# Reading an Interface: A Minibinder Against a Repair Endonuclease

A tryptophan sits on a strand of the very-short-patch-repair endonuclease from Alphaproteobacteria, in a site that also takes in helices rich in alanine and charged residues. Which side chains suit such a surface? We compare variants of a helical, 79-residue minibinder. Structures and binding outcomes alike are computed estimates that only experiments could confirm.

Target: MVKLARQLRKRMTPHEVRLWSRLKTWRAEGFVFRRQAPLGRYIVDFVCFTPKLVIELDGGQHSLDDHRAADAIRDAWLEDQGFRVLRIWNMDVHNNMDGVLIAIRDALEAGLRDMRR

Starting binder: NALLEAYERLRRYAARQIARNKELVAKQKNGPAGPYYRRQLARHQSYYALMDRLVKEEREIIRRGGGHDSEERLEALLQ

Predicted starting complex, target first:
């Protein structure tokens, strides 16, 4: 009971909830995102499969300092599998949602272009 | 040498992302996505610098007769 509740709270961070509330409305436009999706050895925050796009929420500067090599390895592997990867700073979700959504749409449009090739 | 090859691939990946994000920064100069793309550019520049240093260090190890455990060290990074 307590363990499950903690897991649900972790999956429902304010940043994740805020971005998800916008992404889920794009289903009507044909873009279907899934949350906490397994891809190979990784669990990604959000994924769209058609076109292939991964979105990762990033906690900020201390996360960057500790895990740059691991982030690079993860992102390169995901791109080898055909996914574009967007890493989005959590505070951009709060302070610049318009910019975040434009970047996501740019990536989706680029992904659709890759599929037509 | 598996580890050196991995670092070289990661450096090339970072270079591609730098080029991509430079174009996006230029396109979105004053638009809302500009700050995001500038942060992405900086992130990939940092990745490139790290990978470039690791490539150079591994080449020097190999030049001095080392590097025999490169597959084990690569596997450690993948975990």
């Amino acid at each position: 009971m307590v363990k499950l509740a903690r897991q649900l709270r972790k999956r429902m961070t304010p940043h994740e909830v805020r971005l998800w509330s916008r992404l889920k409305t794009w289903r009507a436009e044909g873009f279907v995102f899934r949350r906490q999706a397994p891809l190979g050895r990784y669990i990604v925050d959000f994924v769209c499969f058609t076109p292939k796009l991964v979105i990762e929420l990033d906690g900020g500067q201390h996360s960057l300092d500790d895990h740059r090599a691991a982030d690079a390895i993860r992102d390169a592997w995901l791109e080898d599998q055909g996914f574009r990867v967007l890493r989005i700073w959590n505070m951009d979700v709060h302070n610049n949602m318009d910019g975040v959504l434009i970047a996501i749409r740019d990536a989706l449009e680029a992904g659709l272009r890759d599929m037509r090739r | 040498n598996a580890l050196l090859e991995a670092y070289e691939r990661l450096r090339r990946y970072a270079a591609r992302q730098i080029a991509r994000n430079k174009e996006l920064v230029a396109k979105q100069k004053n638009g809302p996505a500009g700050p995001y793309y500038r942060r992405q550019l900086a992130r990939h520049q940092s990745y490139y610098a790290l990978m470039d240093r690791l490539v150079k260090e591994e080449r020097e190890i190999i030049r001095r007769g080392g590097g025999h455990d490169s597959e084990e060290r690569l596997e450690a990074l993948l975990q």

Each trial mutates the running best, which at first is the starting binder.

## The charged flanks and the target's helices

Trial 1. Is the R20→K + Q40→L variant predicted to bind less well than the running best?

Result: No, comparable binding is predicted, and neither mutation is kept. Binder R20 forms a salt bridge with target E79 while lying near the target's positive R84. Lysine loses the bridge and keeps the like-charged neighbour. Binder L40 gains contact with target W89, so a loss and a gain may cancel.

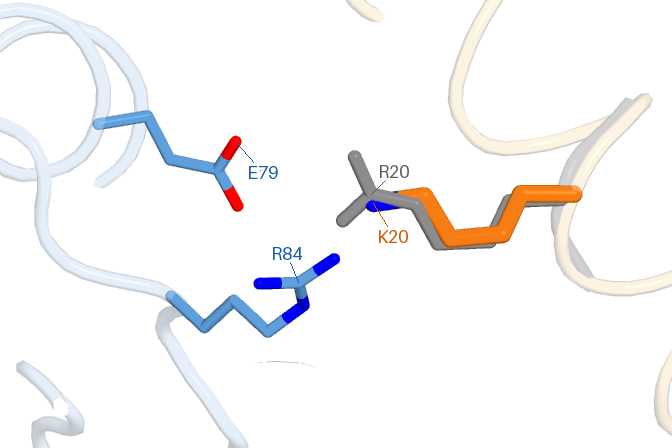
R20→K beside target E79 and R84, with the old side chain gray, the new one orange and target residues blue. Only one of the repeated predictions is pictured each time, with dashes for its possible hydrogen bonds; the discussion ignores those that don't recur across predictions.

Trial 2. Is L78→S expected to bind the target worse?

Result: No, it is expected to bind about equally, so leucine stays. The binder's backbone hydrogen bond here moves from target R41 to Y42, and binder E75 pairs with target R41. This end of the interface seems able to rearrange.

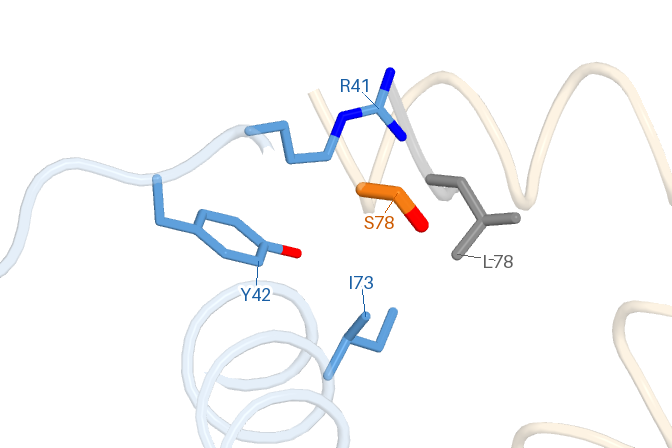
L78→S with target R41, Y42 and I73.

Trial 3. Could you tell me if Q28→Y + Y47→Q improves predicted binding over the running best?

Result: Yes, predicted binding improves, and both mutations carry forward. Binder Q28 only grazes target I102 and D106, whereas tyrosine lies against both and hydrogen-bonds to D106. Binder K27 also pairs with that aspartate. Meanwhile, binder Q47 gives up most of the old ring's contact with target R68, D71 and A72. The new tyrosine's contacts look useful, but neither mutation is tested alone, so the credit belongs to the pair.

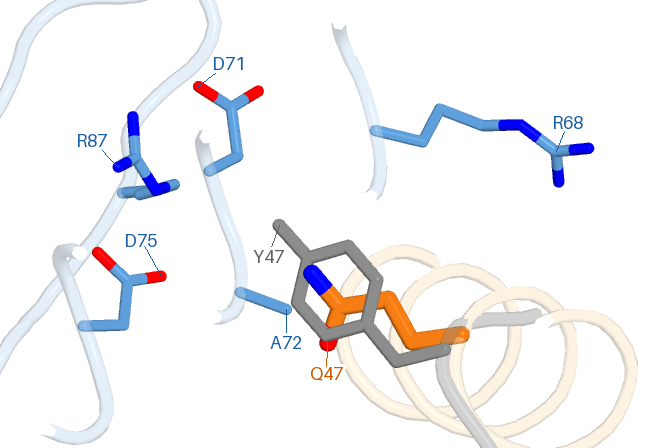
Y47→Q with target R68, D71, A72, D75 and R87.

Trial 4. Is weaker binding predicted for L50→Y?

Result: No, similar binding is predicted, and leucine remains. It rests against target D65, R68 and A69. Tyrosine keeps only R68 and A69, so the larger ring finds no new partner.

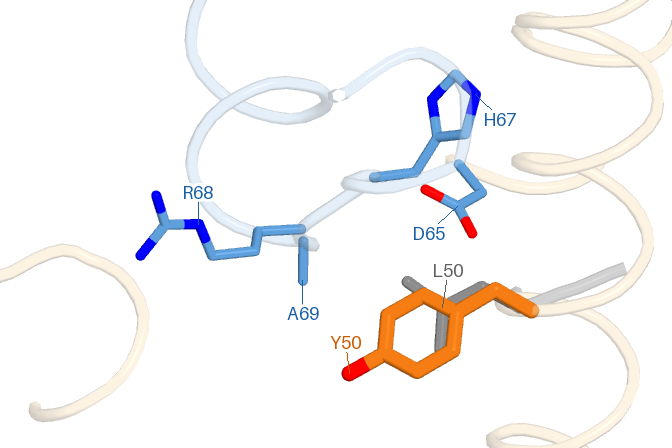
L50→Y with target D65, H67, R68 and A69.

Trial 5. Is the R20→H variant, as modelled, going to bind worse?

Result: No, it is modelled to bind about equally and is set aside. Histidine loses the salt bridge to target E79 and makes no lasting contact, but binder R16 takes over the pairing, which may cover the loss.

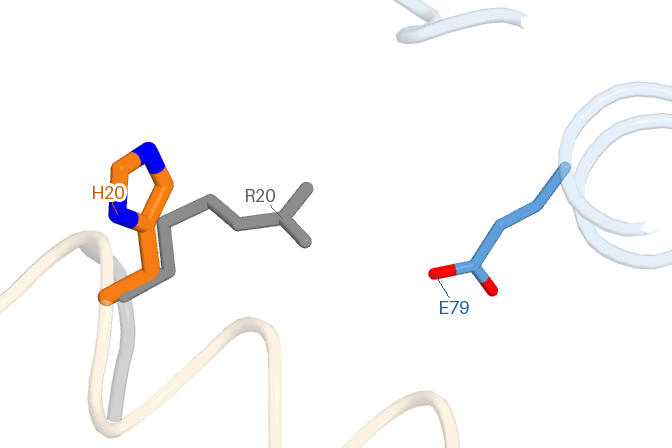
R20→H with target E79.

## The central strand and its neighbours

Trial 6. Compared with the running best, does Y36→L + R53→S improve computed binding?

Result: No, computed binding is on a par, and neither mutation is kept. Binder Y36 hydrogen-bonds to the backbone of target R87 and touches I88 and A103. Leucine, lacking a hydroxyl, settles against target V100 and A103. Binder S53 loses arginine's salt bridge to target D65, along with its proximity to the positive R68.

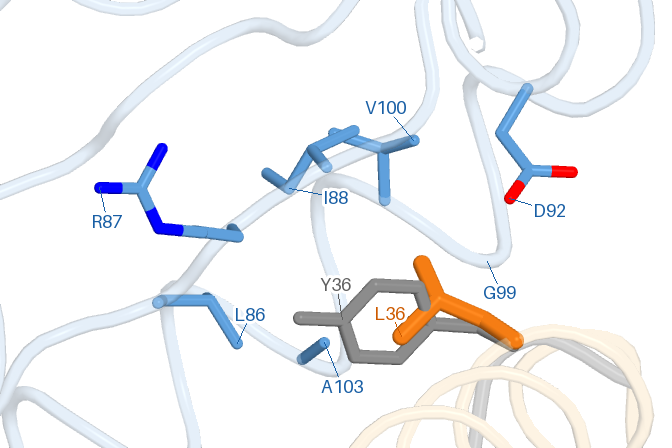
Y36→L with target residues including R87, I88, V100 and A103.

Trial 7. Would R53→N be expected to bind less well?

Result: No, comparable binding is expected, and arginine stays. Like serine, asparagine has no stable hold on the target. Attraction to target D65 and repulsion from target R68 disappear together, perhaps offsetting each other.

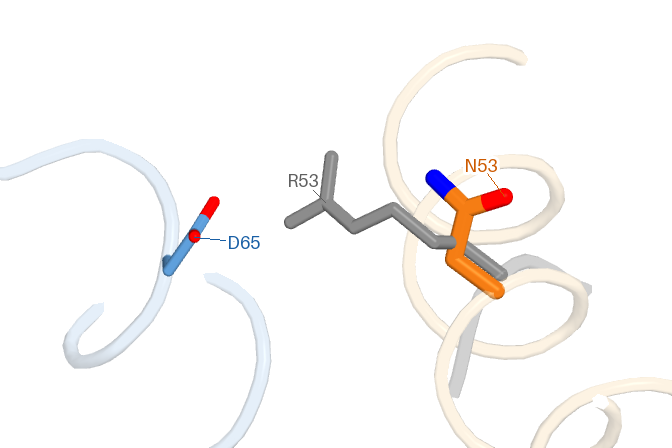
R53→N with target D65.

Trial 8. Is R43→Y predicted to bind the target worse?

Result: No, it is predicted to bind better and becomes the running best. Binder R43 pairs with target D75 but presses its positive charge against target R87. Tyrosine hydrogen-bonds to R87 and lies against both it and target W89. A neutral ring probably suits this spot because it relieves repulsion while covering broad, flat side chains. Nearby, binder Y36 also gains contact with target W89, and binder R39 with target M91.

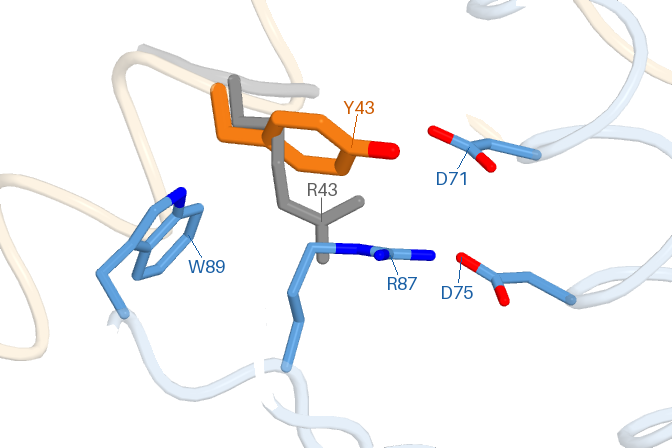
R43→Y with target D71, D75, R87 and W89.

## The helix bearing target R68 and I73

Trial 9. Can you tell me if L10→A improves modelled binding over the running best?

Result: Yes, modelled binding improves, and alanine carries forward. It touches target A72 and I73, just as leucine does. What differs is its surroundings: binder A6 and Y7 now reach target I73, and binder M51 reaches target A72. The smaller side chain plausibly lets the helices settle closer. The gain comes despite losses elsewhere, including the salt bridge from binder R20 to target E79.

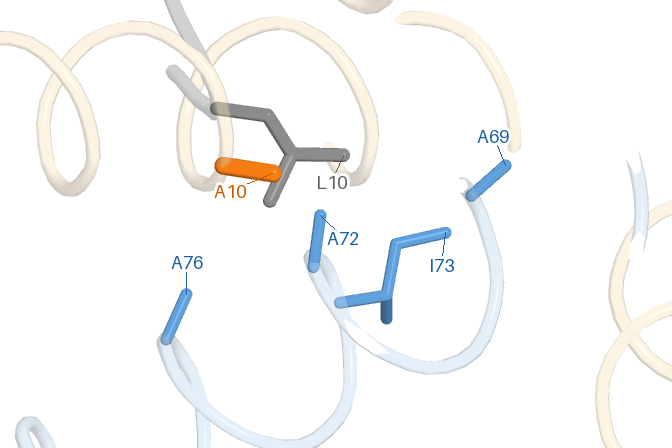
L10→A with target A69, A72, I73 and A76.

Trial 10. Would weaker binding be expected with S46→E?

Result: No, much the same binding is expected, so serine stays. It meets target R68 through both backbone and side-chain hydrogen bonds. Glutamate keeps only the backbone bond and forms no salt bridge, a reminder that neighbouring opposite charges do not always pair.

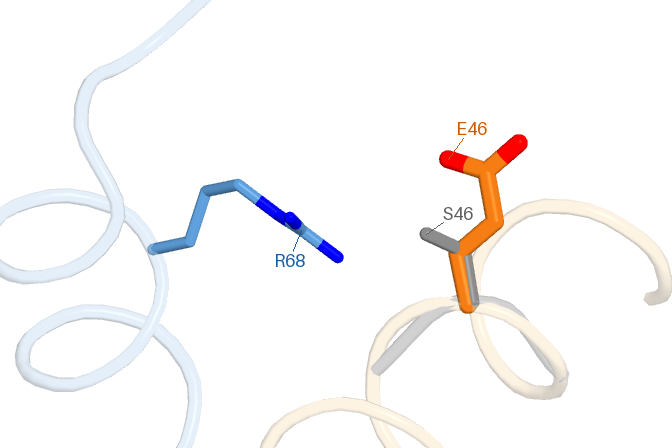
S46→E with target R68.

Trial 11. Is R20→D + Q47→D, as computed, going to bind worse?

Result: No, it is computed to bind about equally, and the pair is dropped. Binder D20 removes the like charge near target R84 but finds no partner. Binder Q47, which by now hydrogen-bonds to the backbone and side chain of target R68, gives way to an aspartate that forms a salt bridge with it. One polar arrangement may simply stand in for another.

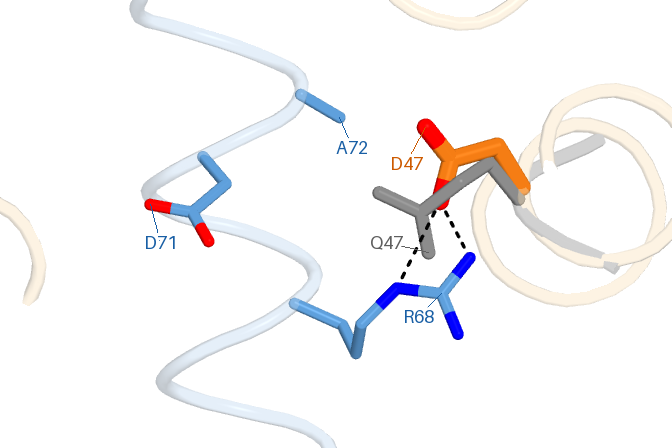
Q47→D with target R68, D71 and A72.

## The strand edge and the acidic rims

Trial 12. Against the running best, does the Q40→Y version have improved predicted binding?

Result: No, predicted binding is on a par, and glutamine remains. Binder Q40 touches target W89. Tyrosine keeps that contact, spreads over target L86 and R87, and hydrogen-bonds to the backbone of V85 and R87. The contacts do not explain why this brings no gain.

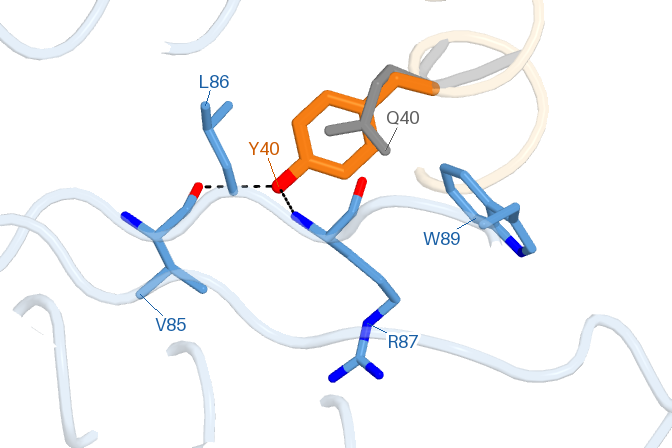
Q40→Y with target V85, L86, R87 and W89.

Trial 13. Should Q17→M be expected to bind less well?

Result: No, comparable binding is expected, and the running best stands. Methionine gives up glutamine's hydrogen bond to target E79 and merely brushes target V85. That bond seems to contribute little.

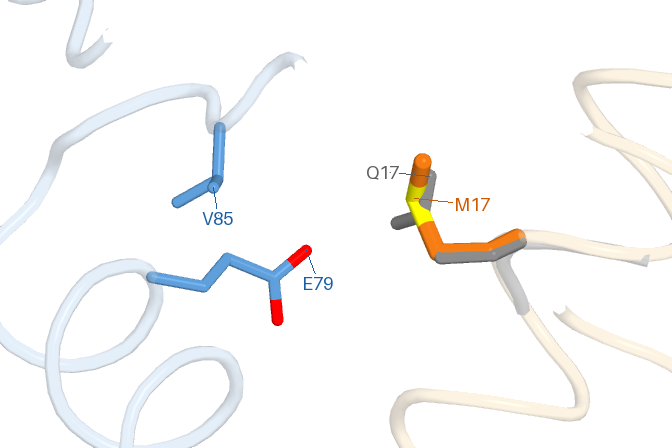
Q17→M with target E79 and V85.

Trial 14. Is the Y28→R variant modelled to bind worse?

Result: No, about equally as modelled, so tyrosine stays. Arginine still lies against target I102 and replaces the hydrogen bond to target D106 with a salt bridge, while binder K27 loses its own. Both side chains offer a nonpolar stretch and a polar tip, which may be what this position needs.

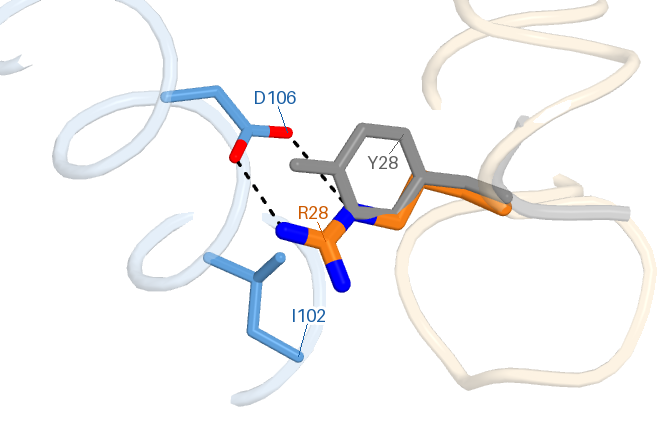
Y28→R with target I102 and D106.

Trial 15. Could you tell me if Y37→N + Q79→R improves computed binding?

Result: No, computed binding is level, and neither mutation is kept. Binder N37 loses the ring's contact with target A103, while binder position 79 hardly reaches target R41 with either side chain. Binder P32 gains contact with target G99, possibly compensating.

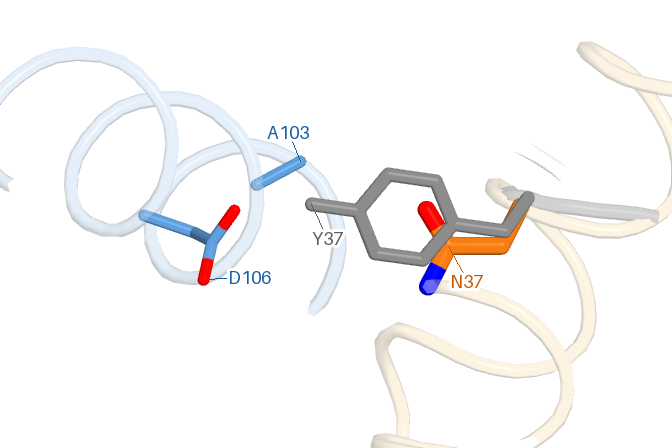
Y37→N with target A103 and D106.

Trial 16. Would Q17→N be predicted to bind less well than the running best?

Result: No, comparable binding is predicted, and glutamine stays. The shorter amide loses the hydrogen bond to target E79, while binder R20 regains its salt bridge there. As with methionine, the bond appears dispensable.

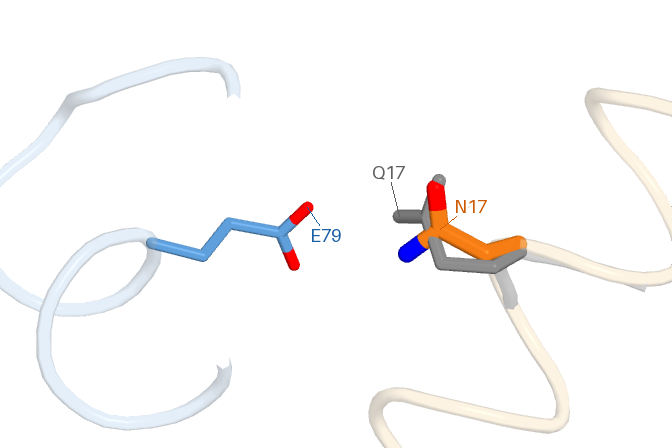
Q17→N with target E79.

## The whole interface

The overall best carries L10→A + Q28→Y + R43→Y + Y47→Q and is predicted to bind far better than the starting design.

Its sequence: NALLEAYERARRYAARQIARNKELVAKYKNGPAGPYYRRQLAYHQSQYALMDRLVKEEREIIRRGGGHDSEERLEALLQ

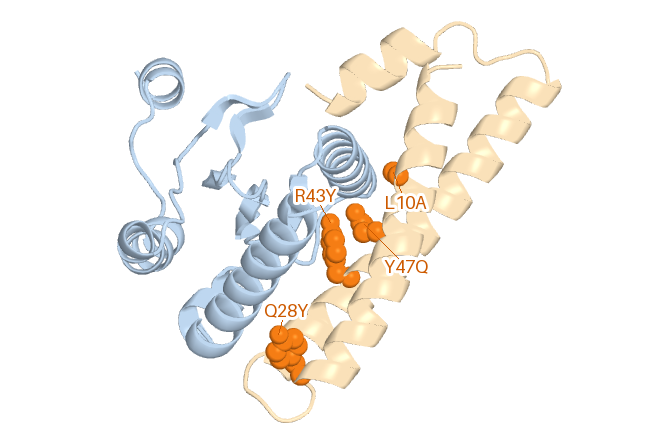
The whole final complex, with the target pale blue, the binder pale orange and side chains that differ from the start as orange spheres.

So what does this target want? The predictions most clearly favor tyrosine at binder position 43, against target R87 and W89, and a small side chain, alanine, at binder position 10, against target A72 and I73. Each improves modelled binding as a single mutation.

They also favor binder Y28 and Q47 as a pair. Position 28 suits a side chain that covers target I102 and offers a polar group to D106, whether tyrosine or arginine. Position 47 accommodates a polar partner for target R68. Binder Y13 against target D75, A76 and E79, binder P32 against target D98 and I102, and binder R39 against target W89 and D92 are present in both the starting and best designs, though no trial tests them.

The predictions argue against a positive charge at binder position 43, beside target R87, and against leucine's bulk at position 10. They give no reward for larger rings at binder positions 40 and 50, or for the substitutions tried at 17, 20, 46 and 53. On this surface, they favor close fit and compatible neighbours over simply adding hydrogen bonds or salt bridges.